The binder covers one face of a response regulator from Burkholderiales, a member of a family of bacterial signaling switches. This face combines the outer side of a helix, which carries greasy and charged residues, with a nearby loop that has a proline between lysines. The binder is a 77-residue miniprotein that presents two helices to it. The structures here are models, and whether a swap helped was judged by computed predictions, not by measured binding.

Target sequence: MISSILVVDDSKSSRKINLAMVRELTGENVTCLEADSGEVALDILGSQRVDVVLLDLTMPGISGFDVLAQMRSKHLHGRVIVVSADIQRLAKERVASLGATGFIEKPIKIEALRAMLTQLGAIHE

Starting binder sequence: MEESEEERRRRRERRRREKRRLLKRLRKEQEFALKQQKDILKKEFGEEEYKELIKDAEKQLKDKADRELNRFEEANQ

Predicted structure:
Amino acid sequence: MISSILVVDDSKSSRKINLAMVRELTGENVTCLEADSGEVALDILGSQRVDVVLLDLTMPGISGFDVLAQMRSKHLHGRVIVVSADIQRLAKERVASLGATGFIEKPIKIEALRAMLTQLGAIHE
Amino acid sequence: MEESEEERRRRRERRRREKRRLLKRLRKEQEFALKQQKDILKKEFGEEEYKELIKDAEKQLKDKADRELNRFEEANQ
């Protein structure tokens, strides 16, 4: 059962929008967490169990690629949905090779997020 | 195989047009997506914060996409 989702994005506005969409789709049964950097994200992932991570790739400092790589090397729990404006096929292939569960292109469409969360069991129809 | 100055200029112009077209498409797609989410966002944040959030988010998407396009061009040189 999915009980927690972490939203990672260094842009305050994008993070707020993503959180609002996640809360609308999941309701009160899922705890929403947030991180404004890859470092904060990794601290949360190392200190508590997070079921799903909505992870932006392009962040200053520790990127979404770095977060994925460290989750794998440190065996941190969490299924990752990568969210990116990166339009290149190589980025999609790279995140998949690092263990990402899914990929959503920015701008995030609520129906794409709904489909992904339903597939992961975070919401039910 | 040497490329003339005119050929280099035409190639730069094509790339600039391609980048402009891509960024215009991404902006239109974001406008559409944000319109579809408008009621959810206004309900959560109210009208004034919604307007600021949308502006900032659109700027951030455009800036991130532009940085990725520039990285692609550098990698292919």

In the starting model, binder helix 1 (L22 to E44) lay along target residues I17, A20, M21, R23 and E24 and reached P107 in the loop. Binder helix 2 (from E49) ran past the target's S13 and K16 toward an acidic pocket formed by D9, D10 and D56. Each step below altered the template, meaning the best design so far.

### Step 1: I40N, L41N and E44Q

All three swaps fell on binder helix 1. I40 packed against the target's E24 and L41 against its I17, while E44 packed on A20 and formed a salt bridge with R23. The trio was computed to be unfavorable, so the template stayed as it was. The model gave no reliable placement for the variant, so its new contacts are unknown. One plausible reason is that two polar asparagines replaced greasy side chains, one of them facing I17.

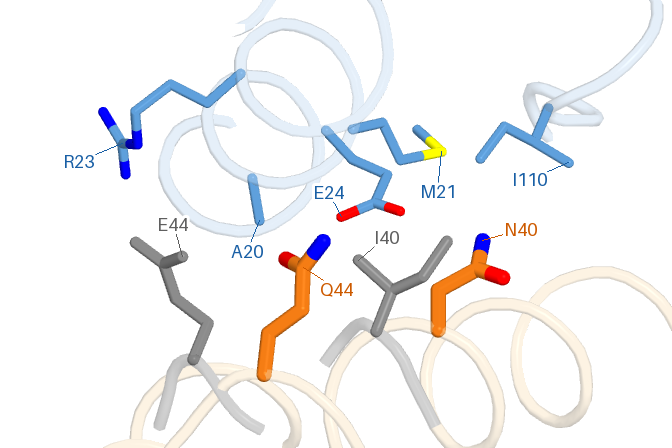
I40N and E44Q near target residues A20, M21, R23, E24 and I110, with the old side chains in gray, the new ones in orange, the target in blue, and the variant laid onto the earlier pose. Only one of the repeated predictions is pictured each time, with dashes for its possible hydrogen bonds; a bond that most other predictions lack is treated as absent in the text.

### Step 2: E44Q

Here the swap at 44 was made alone, again replacing the glutamate that touched the target's A20 and R23. It came out ahead in the prediction and became the new template. Q44 still packed on A20 and now hydrogen-bonded to the target's E24, though binder K64 lost its salt bridges to D9 and D10. A neutral amide probably sits more easily beside the acidic E24 than a second acid does.

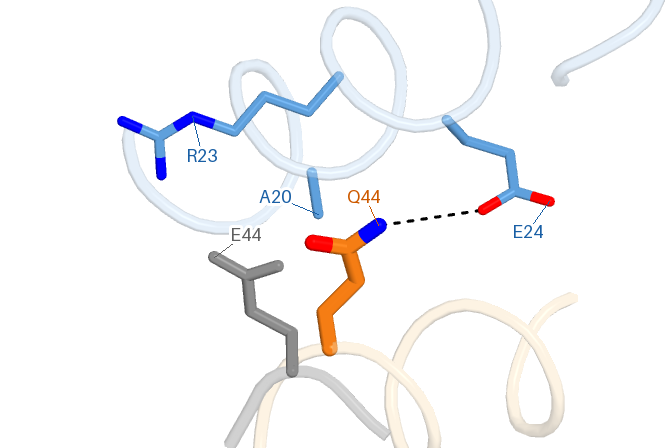
E44Q beside target residues A20, R23 and E24.

### Step 3: K19Y, L34I and L41I

On binder helix 1, K19 had no lasting contact with the target, L34 packed on P107, and L41 packed on I17 and M21. Together the swaps came out far behind in the prediction, and the template was kept. No trustworthy pose emerged. Isoleucine is as greasy as leucine, so lost polarity or charge cannot explain positions 34 and 41. Side-chain shape may matter, but the step does not show which swap did the harm.

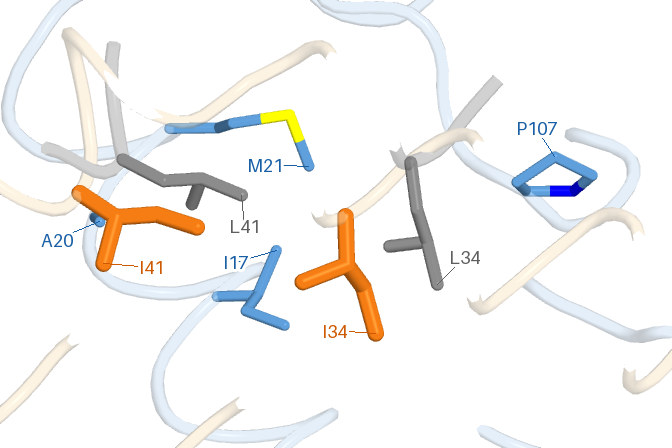
L34I and L41I near target residues I17, A20, M21 and P107.

### Step 4: L26N, A33S and F45R

L26 only grazed the target's I87, and A33 packed on P107. F45, in the turn between the binder's helices, packed on K16 and A20. The combination was computed to be strongly unfavorable and was dropped. The variant could not be placed with confidence. F45R may have contributed, since it put a positive charge where an aromatic ring had lain against the positively charged K16, but the three effects cannot be separated.

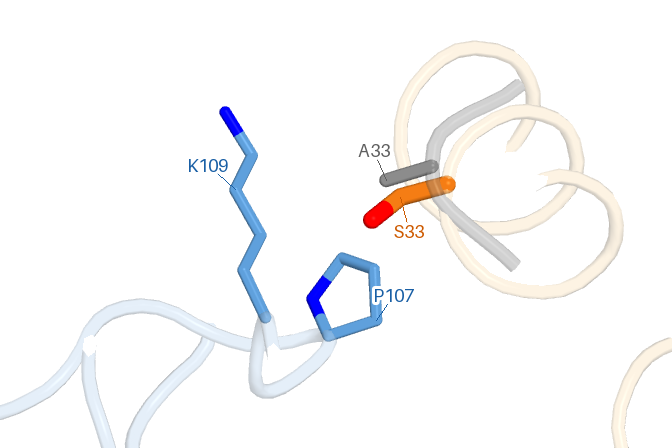
A33S near target residues P107 and K109.

### Step 5: Q44R

Q44, the residue gained in step 2, packed on the target's A20 and hydrogen-bonded to E24. Replacing it with arginine came out behind in the prediction, leaving the template unchanged. With no dependable pose for R44, the contacts do not explain why.

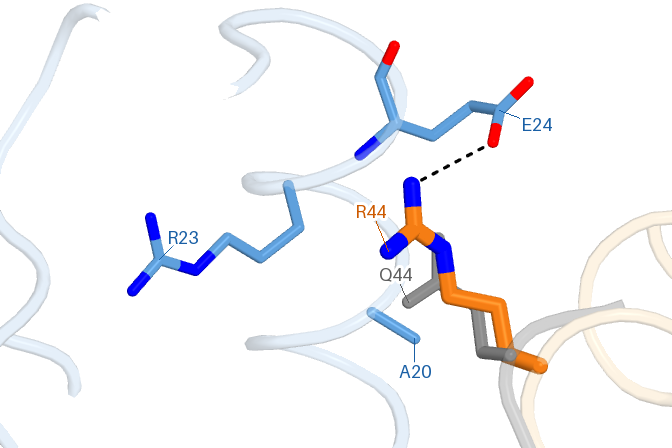
Q44R beside target residues A20, R23 and E24.

### Step 6: Q44R and R71Y

The same swap at 44 was now paired with one on binder helix 2, where R71 had no lasting contact with the target. The pair was computed to be favorable and became the template. R44 packed on A20 and R23 and formed a salt bridge with E24, while Y71 packed on the target's F65 and R94 and hydrogen-bonded to R94. The whole pose also shifted. Because Q44R alone had fallen behind, the gain seems to have depended on Y71, perhaps through its aromatic ring against F65. R71Y was never tried alone.

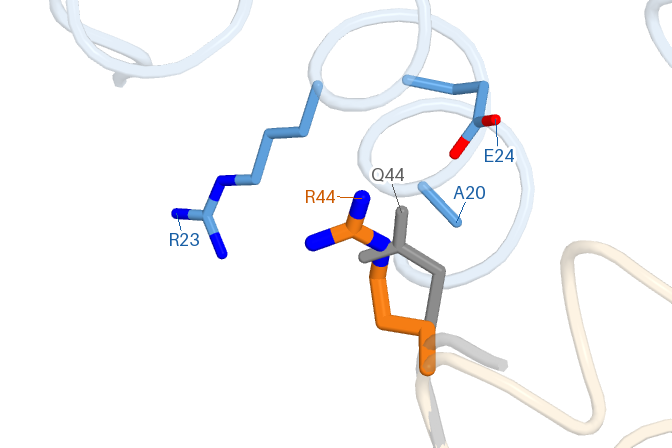
Q44R beside target residues A20, R23 and E24.

### Step 7: I40W, D56S and K64N

I40 packed on the target's M21, E24 and I110. Binder D56 packed on S13 and hydrogen-bonded to it, and K64 formed salt bridges with the target's D9, D10 and D56. This set came out far behind in the prediction, and the template stood. W40 kept the old contacts and added A20, and S56 kept its hydrogen bond, but N64 only skimmed its neighbors. Losing a positive charge from an acidic pocket is the likeliest reason, though the swaps were not tested separately.

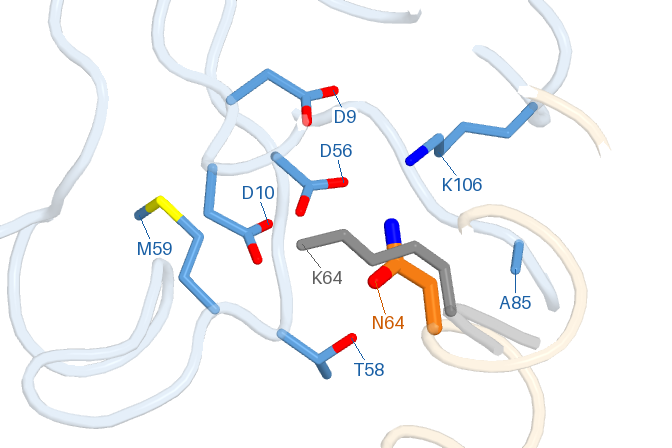
K64N near target residues D9, D10, D56, T58, M59, A85 and K106.

### Step 8: A33T

A33 packed on the target's P107 and K109. Threonine in its place was computed to be unfavorable, so alanine stayed. T33 held both contacts, but binder L61 lost its packing on K106 and P107. The bulkier side chain may have slightly disturbed the fit around the loop.

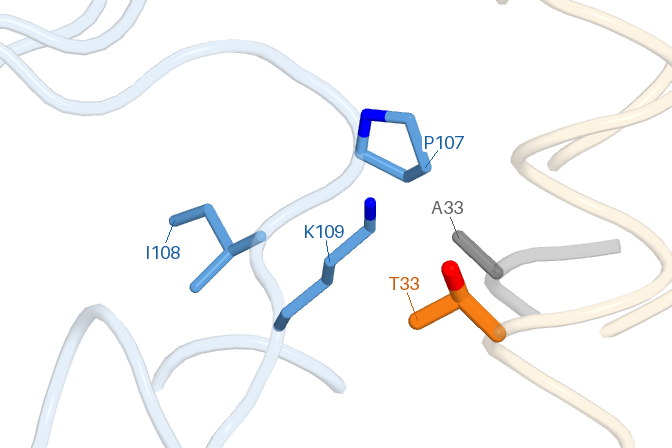
A33T near target residues P107, I108 and K109.

### Step 9: F72L

Near the end of binder helix 2, F72 packed on the target's F65, L90 and A91. The swap to leucine came out behind in the prediction, and the template did not change. L72 touched only A91. It is smaller and has no aromatic ring, which probably explains the lost packing.

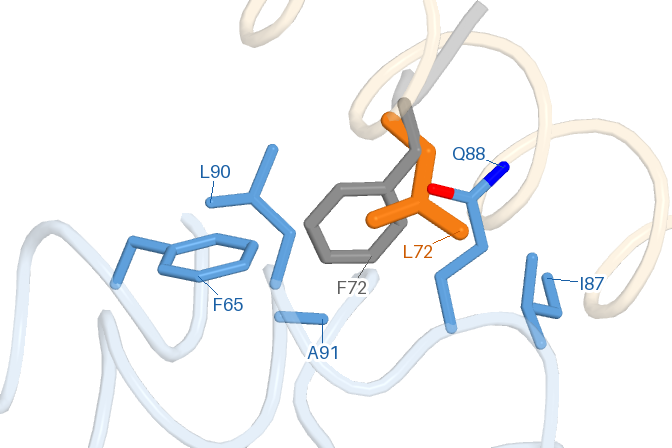
F72L near target residues F65, I87, Q88, L90 and A91.

### Step 10: K43Y and L61I

K43 formed a salt bridge with the target's E24, and L61 packed on K106 and P107. The pair was computed to be unfavorable and was not carried forward. Y43 found no lasting contact, and I61 kept only P107. Tyrosine has no positive charge to offer E24, a likely cost, although L61I may have shared in the loss.

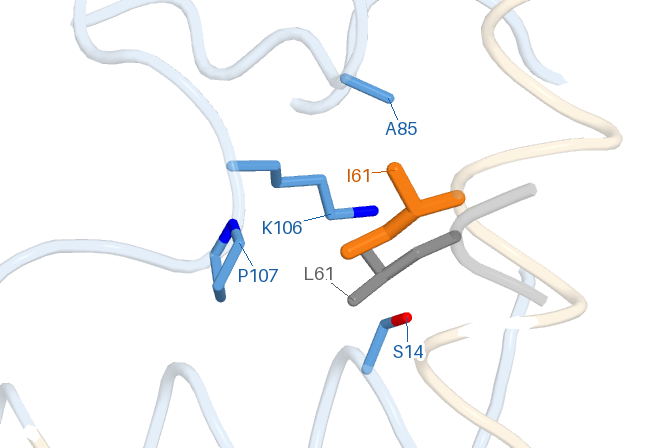
L61I near target residues S14, A85, K106 and P107.

### Step 11: E68D

E68 packed on the target's S84 and A85 and hydrogen-bonded to S84 and to the backbone of A85 and D86, despite lying close to the acidic D56 of the target. Aspartate there came out behind in the prediction, so the template was retained. D68 kept a hydrogen bond to the backbone of D86 and gained one to T58, but lost the contacts with S84 and A85. Its shorter side chain probably could not span the same ground.

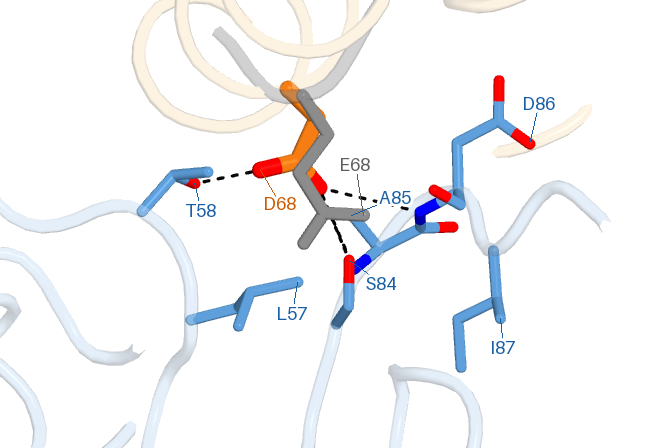
E68D near target residues L57, T58, S84, A85, D86 and I87.

### Step 12: Q37I

Q37, in the middle of binder helix 1, packed on the target's M21. Its replacement by isoleucine was computed to be favorable and was carried forward. I37 packed on both M21 and P107 as the pose shifted again. Binder Q30, A33 and L34 lost their packing on P107, while I40 gained A20 and E49 gained K16. A greasy side chain probably suits M21 and P107 better than a polar amide.

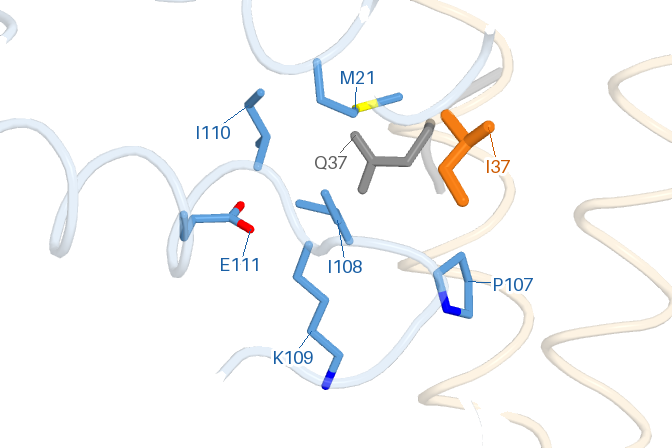
Q37I near target residues M21, P107, I108, K109, I110 and E111.

### Step 13: Q36I, K43R and R67S

Q36 just reached the target's I110, and K43 formed a salt bridge with E24. R67 packed on A85 and D86, hydrogen-bonded to the backbone of A85 and formed a salt bridge with D86. Together these swaps came out behind in the prediction, leaving the template in place. I36 changed little and R43 kept the salt bridge, but S67 had no lasting contact. The loss of R67's charge and reach is therefore the leading suspect, though not an isolated one.

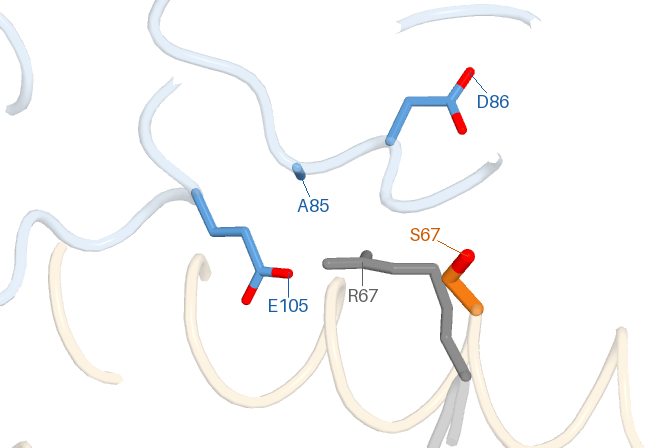
R67S near target residues A85, D86 and E105.

### Step 14: F32K, A33T and D56M

Since the shift in step 12, neither F32 nor A33 had held a lasting contact with the target, while binder D56 packed on S13. The trio was computed to be favorable and became the template. K32 brushed E111, T33 brushed P107 and K109, and M56 packed on both S13 and I17. Q60 also gained a hydrogen bond to S14. The new greasy contact between M56 and I17 is the most visible improvement, but the credit belongs to the group.

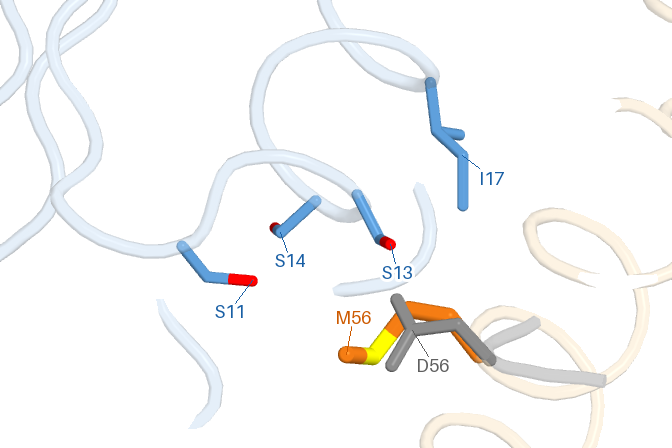
D56M near target residues S11, S13, S14 and I17.

### Step 15: L41Q

L41 packed on the target's I17. Glutamine in its place came out far behind in the prediction, and leucine was kept. The model offered no reliable pose. A polar amide is probably a poor partner for greasy I17.

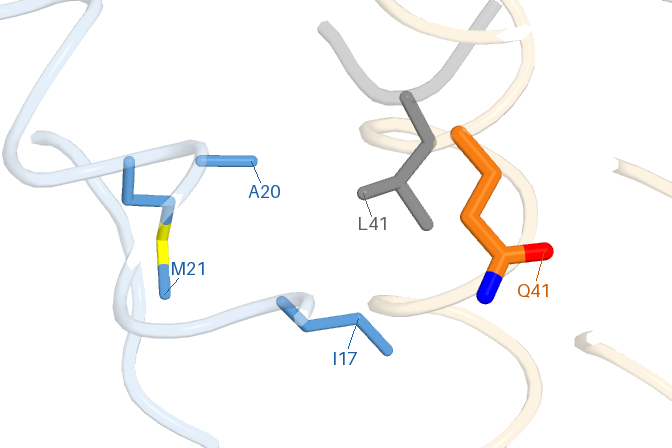
L41Q near target residues I17, A20 and M21.

### Step 16: E5G

E5, near the start of binder helix 1, had no lasting contact with the target. Glycine there came out level with the template, which was kept. G5 touched nothing either. Binder Q36 lost a hydrogen bond to E111, with no visible effect on the prediction.

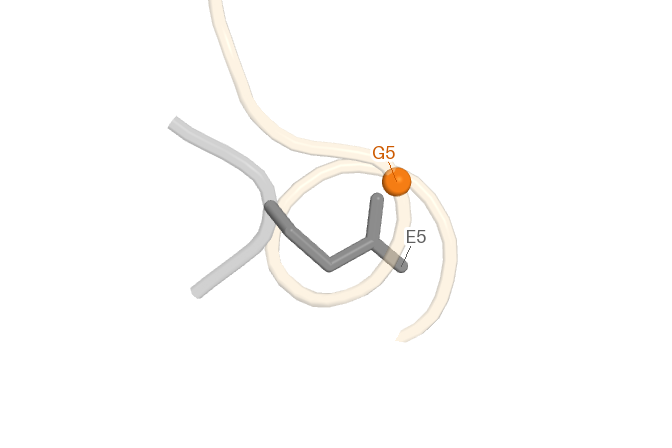
E5G, with no target residue close enough to be drawn.

### Step 17: R21E

R21, also on binder helix 1, had no lasting contact with the target. Reversing its charge was computed to be neutral, and the template stayed. E21 made no contact either, which probably explains the indifference.

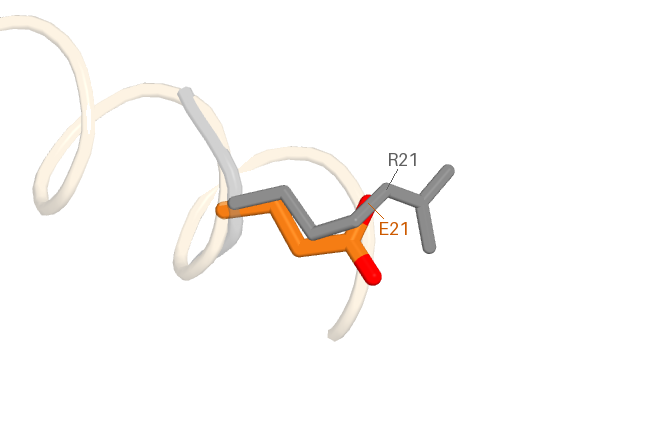
R21E, with no target residue close enough to be drawn.

### Step 18: E2R, E5G and Q77R

These swaps fell at the two ends of the binder, where none of the old residues had a lasting contact with the target. The set came out even with the template, which was not replaced. None of the new residues reached the target, so little change would be expected.

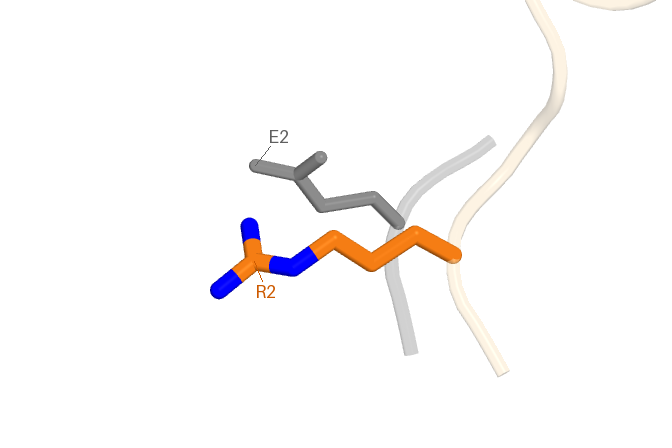
E2R, with no target residue close enough to be drawn.

### What this target wants from a binder

The best design overall was the template from step 14, computed to be far more favorable than the starting binder.

Final binder sequence: MEESEEERRRRRERRRREKRRLLKRLRKEQEKTLKQIKDILKKRFGEEEYKELIKMAEKQLKDKADRELNYFEEANQ

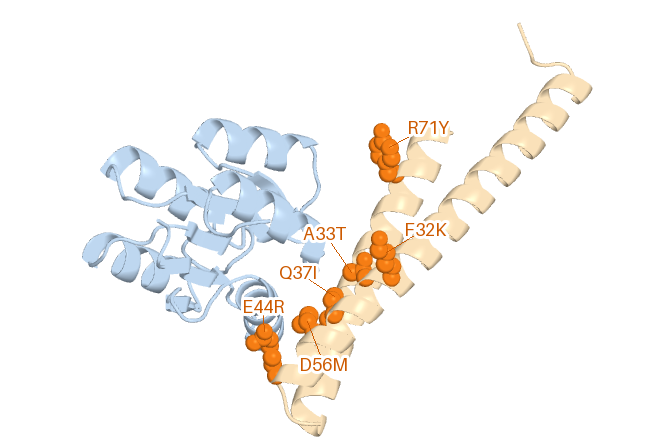
The whole final complex, with the target in pale blue, the binder in pale orange, and the side chains that differ from the start as orange spheres.

The predictions favor a greasy strip along binder helix 1. Position 41 needs leucine against the target's I17: glutamine alone fared far worse, and asparagine and isoleucine appeared only in losing groups. Isoleucine at 37 suits M21 and P107 better than glutamine. I40 packs on A20, M21, E24 and I110; asparagine and tryptophan there lost only in company, so their own effects are uncertain. On helix 2, L53 and M56 extend the strip over S13 and I17, and L61 covers P107.

Charged side chains work best around this strip when paired with their opposites. In the final model, K43 and R44 meet the target's E24, E49 meets K16, and K64 and R67 meet E105. Removing the charge at 43, 64 or 67 went with losses, always alongside other swaps. Position 44 depends on its surroundings: glutamine beat glutamate, while arginine helped only together with Y71.

Context matters elsewhere too. A33T lost alone but was part of a winning group after the pose had shifted. F72L and E68D also lost alone, but in an earlier pose.

The main things to avoid are polar residues facing I17 and the loss of charges that have a partner. Positions 2, 5, 21 and 77, far from the target, appear free to vary.